The starting design is a 64-residue minibinder that lays its first two helices against the HTH-type transcriptional activator HxlR from Bacteroidota. All structures and binding effects described here are computed, and none has been measured.

Target: MNFNTNSDNETVSCTENFLFLANNCYAEHALKMINGKWKISLIKIIANECPKRFGVLKRELDNLAQGTLTTILKELEIDGLILRIAYAEIPPRVEYKLTEKGIAFLPIIKSMEDWWLAFPENN

Starting design: EPISPEEIDEIYEYVEEEPDFDSEFIKELIDYLEYLLERAEEETKEKIEKAISKLKELLEELNQ

This is the structural model for those sequences.
Amino acid sequence: MNFNTNSDNETVSCTENFLFLANNCYAEHALKMINGKWKISLIKIIANECPKRFGVLKRELDNLAQGTLTTILKELEIDGLILRIAYAEIPPRVEYKLTEKGIAFLPIIKSMEDWWLAFPENN
Amino acid sequence: EPISPEEIDEIYEYVEEEPDFDSEFIKELIDYLEYLLERAEEETKEKIEKAISKLKELLEELNQ
């Protein structure tokens, strides 16, 4: 299916459906997985110092209640983006690290940041 | 060596989220915290005392 563009907008192509995008809900599912105020931030914080100790993570988010933090961390763990590692030493030590799936998500976050910065006029 | 607030928070997280700890671990942790309490700065004593109190409650539940 073809379209015609006027000469005043030569860089725009509307060759229907941009065939590299499949007709499915995978992107919508991915967005729901990271939806919410803290999930992207937590992934980035853990990526910056991996593995990340729970106590340090909580201190860096000092306005966030521990119960709220652990709930969000459990959601990220259930979704396979992070791994909780608990050490039964005295005192105990609890660490979080990105999984392979979590690490693979970092370039997607970077692309979203790059996109945001590339079009500042309306941001 | 003084215990940091971060380490105290990890104690709370550990006991809340680990299903399989045993009474000997909790006893050892209580002993450790009681040792630190004698040496703690006043600003951290309340947190350590609360942690000890919670751990003693948990120990009683495990022994029932």

On binder helix 1, E6, D9, E10, E13 and E17 form salt bridges with the target's R59, K58, R53, R84 and K74, respectively. The binder's I11 and Y14, with F25, E28, L29 and Y32 from helix 2, gather around a largely nonpolar target loop running from A88 to P92.

The first candidate changes F to Y at position 25, in helix 2, and is predicted to bind better than the starting design. The ring stays against the target's A88 and I90, gives up P92, and gains a hydrogen bond to the backbone of E89. The added hydroxyl probably helps fix the ring against the loop. This design becomes the baseline.

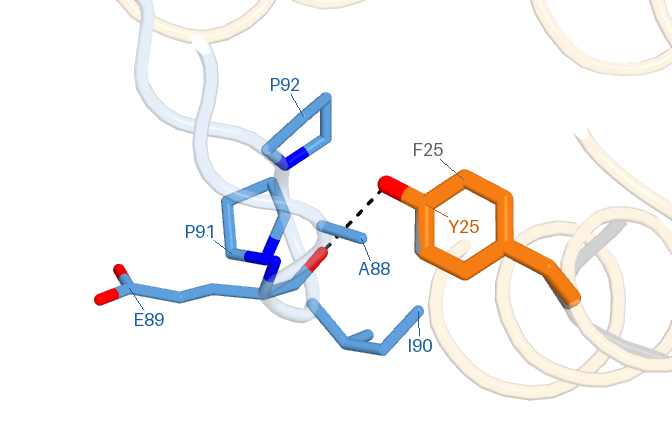
Position 25, F (gray) to Y (orange), beside target residues A88 to P92 (blue). Here and below, any dashes link polar atoms that lie close in one sampled model; the description keeps to bonds found in a majority of the models.

With E to V at position 13, in helix 1, predicted affinity decreases. The glutamate forms a salt bridge with the target's R84 and a hydrogen bond with Y96. Valine keeps the packing on F54 and V94, touches Q66 and makes a backbone hydrogen bond to R84, but these apparently cannot replace the carboxylate.

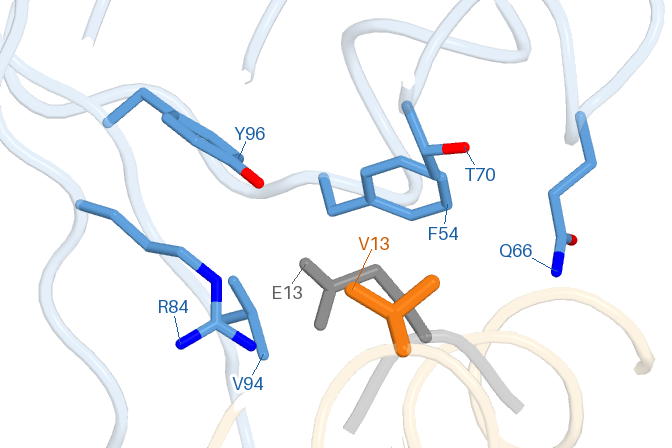
E to V at position 13, with the target's F54, Q66, R84, V94 and Y96.

Changing Y to F at position 14, also in helix 1, gives a large loss in computed affinity. Both rings lie against the target's A86, A88, P92 and V94, while binder L29 loses touch with target P91. The hydroxyl seems to matter, though the contacts do not show why.

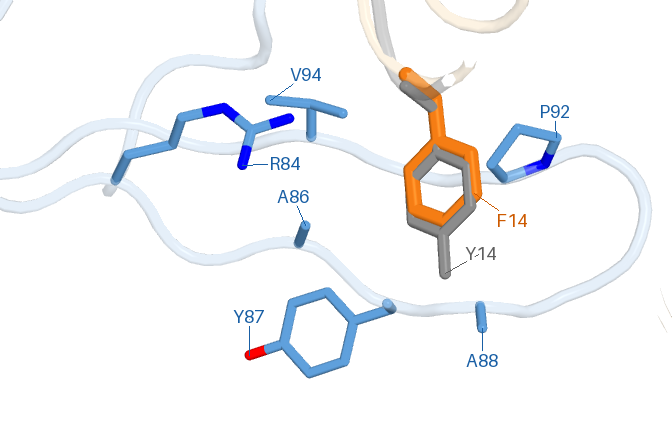
Y to F at position 14, with the target's A86, A88, P92 and V94.

After E to I at position 28, in helix 2, the binder is expected to lose affinity relative to the baseline. Either side chain rests on the target's I90, so the more hydrophobic residue finds no new partner. Helix 1 gains some contacts, but binder L29 again parts from target P91.

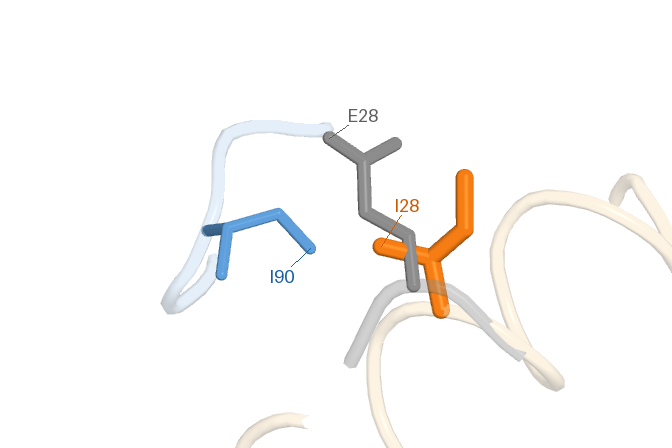
E to I at position 28, with the target's I90.

Combining Y to F at position 14 with E to M at position 28 makes a poorer predicted binder than the baseline. Phenylalanine keeps the tyrosine's contacts, methionine only grazes the target's I90, and binder L29 loses target P91. The drop is milder than with the position 14 mutation alone, for no evident structural reason.

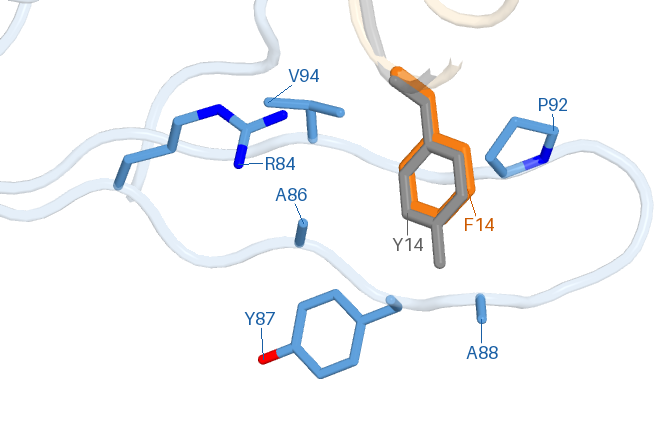
Y to F at position 14 in the double mutant, with the target's A86, A88, P92 and V94.

With I to F at position 11, in helix 1, predicted affinity falls sharply. Isoleucine sits against the target's P91 and P92, whereas the mutant cannot be placed reliably on the target. The ring may be too bulky to fit beside the prolines.

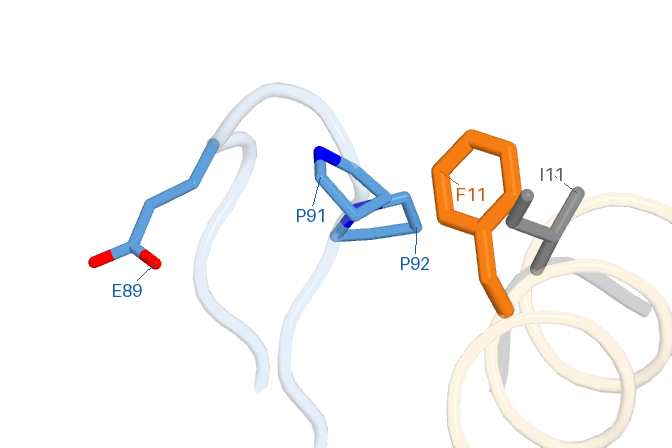
I to F at position 11, overlaid on the baseline pose near the target's P91 and P92.

Next door, Y to L at position 12 gives a large loss in modelled affinity. The tyrosine only brushes the target's Q66, yet the leucine candidate has no dependable binding pose. So light a contact does not explain the effect.

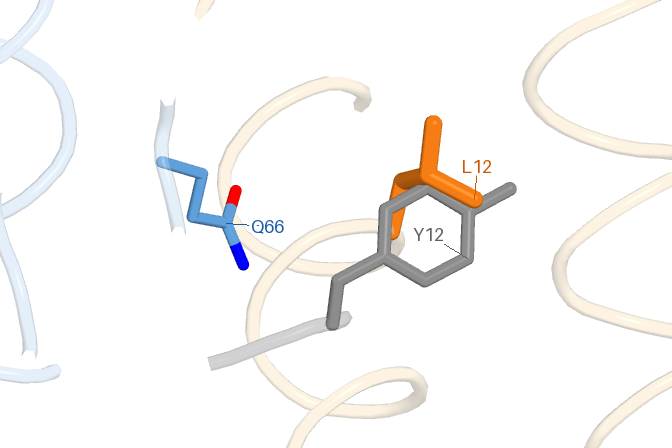
Y to L at position 12, overlaid on the baseline pose near the target's Q66.

After D to Y at position 9, in helix 1, the binder is expected to bind more weakly. Tyrosine spreads over the target's F54, G55, K58 and R59, but the aspartate's salt bridge with K58 is gone. This basic patch appears to prefer negative charge to extra packing.

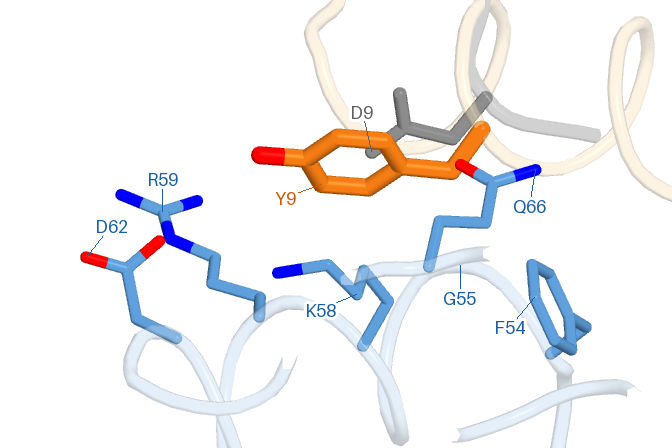
D to Y at position 9, with the target's F54, G55, K58 and R59.

Relative to the baseline, Y to F at position 32, in helix 2, makes a much poorer predicted binder. Tyrosine covers the target's I90 and P91, and without its hydroxyl no convincing pose emerges. Those nonpolar contacts leave the hydroxyl's role unexplained.

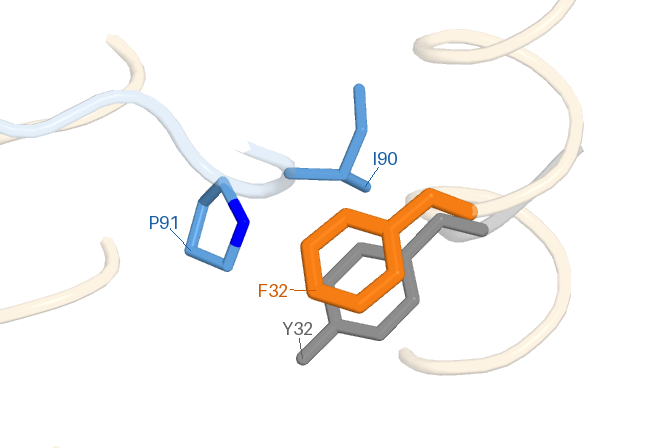
Y to F at position 32, overlaid on the baseline pose near the target's I90 and P91.

With Y to L at position 25, computed affinity drops steeply. The mutant's placement is uncertain, but leucine has neither the flat ring that lies on the target's A88 and I90 nor the hydroxyl that reaches the E89 backbone. Hydrophobicity alone seems insufficient here.

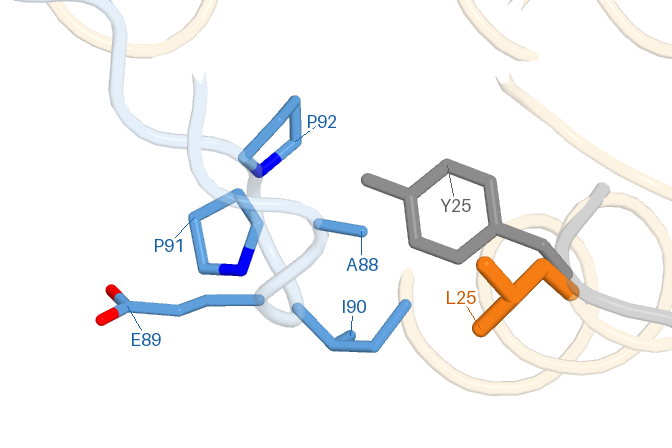
Y to L at position 25, overlaid on the baseline pose near the target's A88 to P92.

Changing Y to S at position 12 brings a large loss in predicted affinity. Serine, like tyrosine, hardly meets the target's Q66, but neighboring binder E13 loses its packing on target V94. The tyrosine may be supporting helix 1 indirectly.

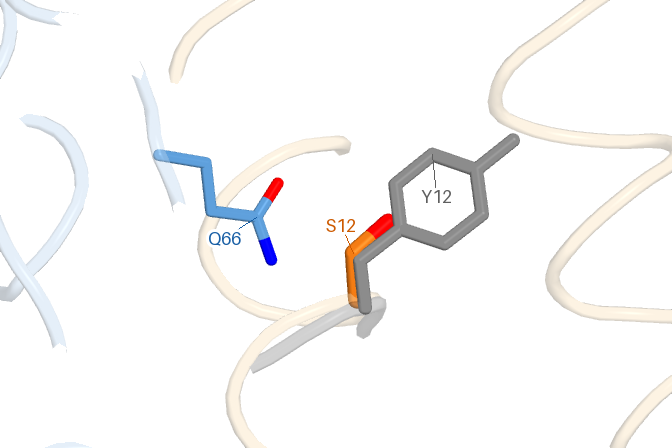
Y to S at position 12, with the target's Q66.

After E to D at both positions 6 and 10, in helix 1, the binder is expected to gain affinity over the baseline. Binder D6 keeps the salt bridge with the target's R59 and now packs against V56 and R59 as well as G55. Binder D10 sheds its packing on target R53, F54 and G55, yet retains the R53 salt bridge and the hydrogen bonds to the G55 and V94 backbones.

Shorter acids may let the helix settle closer, since binder I3, D9 and Y25 also pick up target P91, F54 and P92, respectively. Neither mutation is tested alone, so they share the credit, and both enter the baseline.

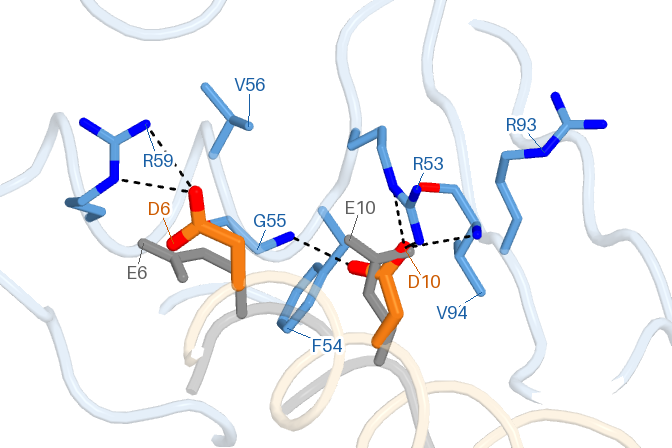
E to D at positions 6 and 10, with the target's R53, G55, V56, R59 and V94.

On this new baseline, I to F at position 11 again makes a much poorer predicted binder. The ring touches the target's P92 but misses P91, and binder Y25 and E28 lose target P92 and I90, consistent with a bulky group disturbing the fit around the loop. Binder K47 also comes close to the like-charged target K58.

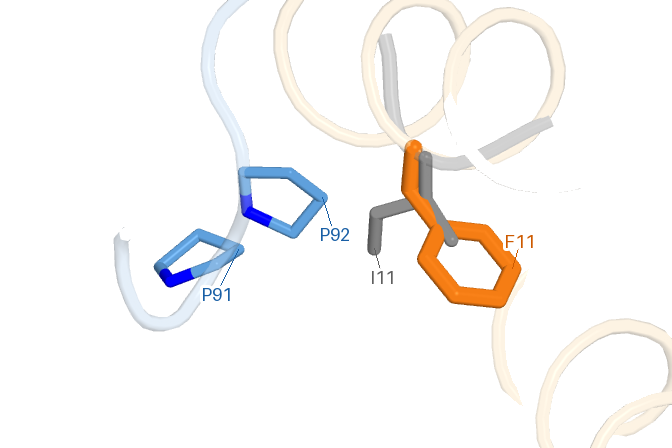
I to F at position 11, with the target's P91 and P92.

With D to W at position 9, predicted affinity decreases. Tryptophan keeps the aspartate's contacts with the target's F54 and K58 and adds Q66, but binder I3, D6 and Y14 each lose packing. As with tyrosine, a large neutral ring seems a poor substitute for a small acid beside this lysine.

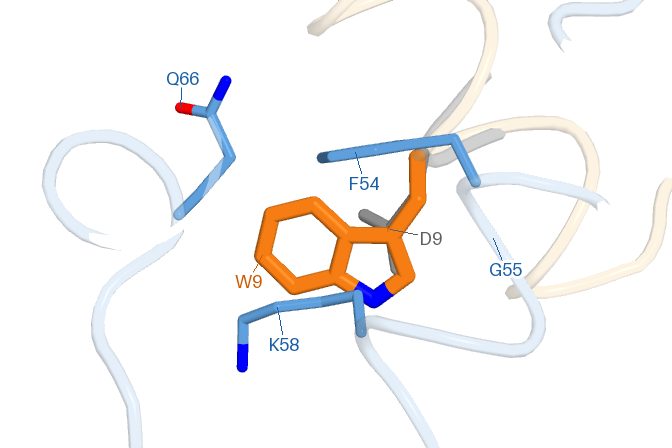
D to W at position 9, with the target's F54, K58 and Q66.

Pairing I to L at position 11 with Y to A at position 14 gives a large loss in computed affinity. Leucine misses the target's P91 and alanine gives up A86, A88 and V94, leaving both with only P92. Binder D10 also loses its hydrogen bond to target V94. The thinner packing probably costs affinity, though the two mutations' shares cannot be separated.

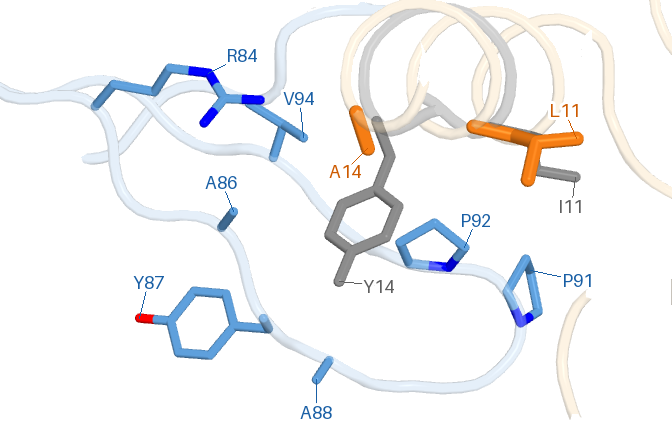
I to L at position 11 and Y to A at position 14, with the target's A86, A88, P91, P92 and V94.

After E to Y at position 18, in the loop following helix 1, the binder is expected to bind far more weakly. Glutamate touches the target's A86 and forms a salt bridge with R84, while the tyrosine candidate yields no trustworthy pose. Losing that charge pair is a plausible cause.

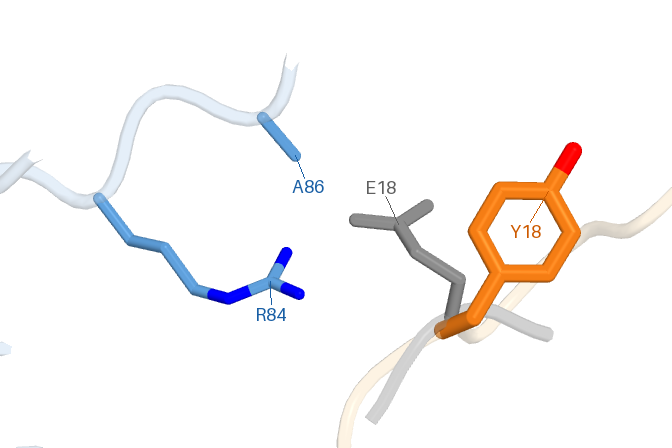
E to Y at position 18, with the target's R84 and A86.

Relative to the baseline, Y to H at position 25 makes a much poorer predicted binder. Histidine keeps only the target's A88, losing I90, P92 and the hydrogen bond to the E89 backbone. Its smaller, more polar ring probably cannot span the loop as tyrosine does.

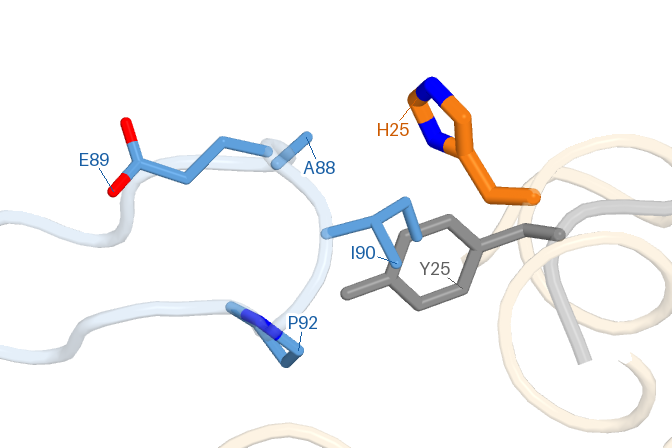
Y to H at position 25, with the target's A88, E89, I90 and P92.

With Y to T at position 12, modelled affinity decreases. Threonine preserves the backbone hydrogen bond that this position now makes to the target's Q66 and adds a side-chain bond. However, binder I3 and L29 lose target P91, and binder Y25 loses target P92, again suggesting that the tyrosine supports the wider fit.

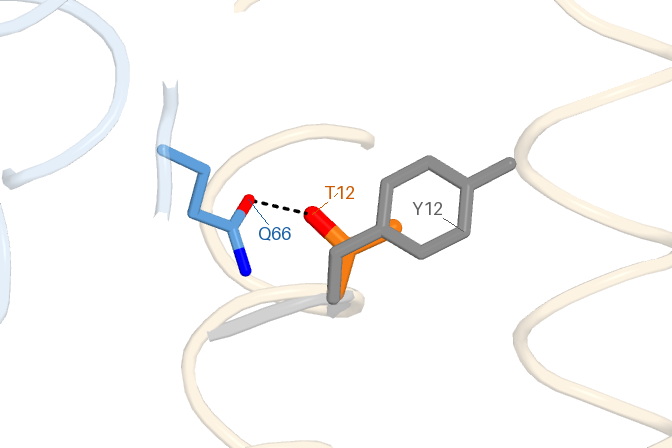
Y to T at position 12, with the target's Q66.

Changing P to D at position 19, in the loop between helices 1 and 2, gives a gain in predicted affinity. Neither residue makes lasting contact with the target. Elsewhere, binder D10 gains packing on target V94, binder E17 reaches target T70, and binder Y25 trades packing on target P92 for E89. Replacing proline may relax the loop, or the added acid may suit the basic surface, but both explanations are inferences. The mutation is kept.

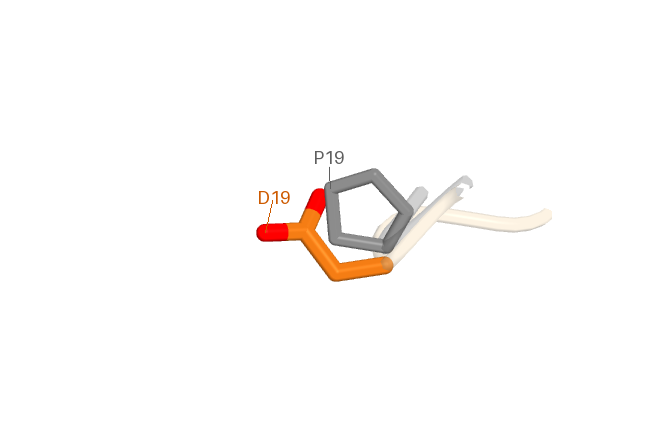
P to D at position 19, with no target residue near enough to be drawn.

The best design overall carries E to D at positions 6 and 10, P to D at position 19 and F to Y at position 25. It has a confidently modelled interface and is predicted to bind far better than the starting design.

Final design: EPISPDEIDDIYEYVEEEDDFDSEYIKELIDYLEYLLERAEEETKEKIEKAISKLKELLEELNQ

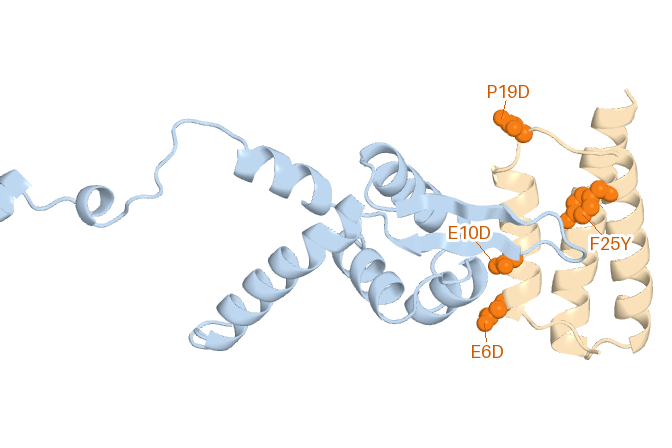
The final complex, with the target pale blue, the binder pale orange and the mutated side chains as orange spheres.

Against this target, the predictions favor acids along helix 1 and the following loop. Binder D6 and D10, favored as a pair over glutamates, meet target R59 and R53, and binder D9 lies beside target K58. Binder E13 and E18 share target R84, while binder E17, never varied, pairs with target K74. Aspartate is also preferred to proline at binder position 19, outside the interface.

Around the target's A88 to P92 loop, the predictions favor closely fitted side chains: isoleucine at binder position 11 and tyrosine at 14, 25 and 32, with Y25 bonding to the target's E89 backbone. Binder E28 and the unvaried L29 complete this patch, and binder Y12 is worth keeping despite its light contact. The changes to avoid are replacing interface acids with hydrophobic or aromatic residues, putting a bulky ring at position 11, and shrinking these tyrosines, even by just a hydroxyl.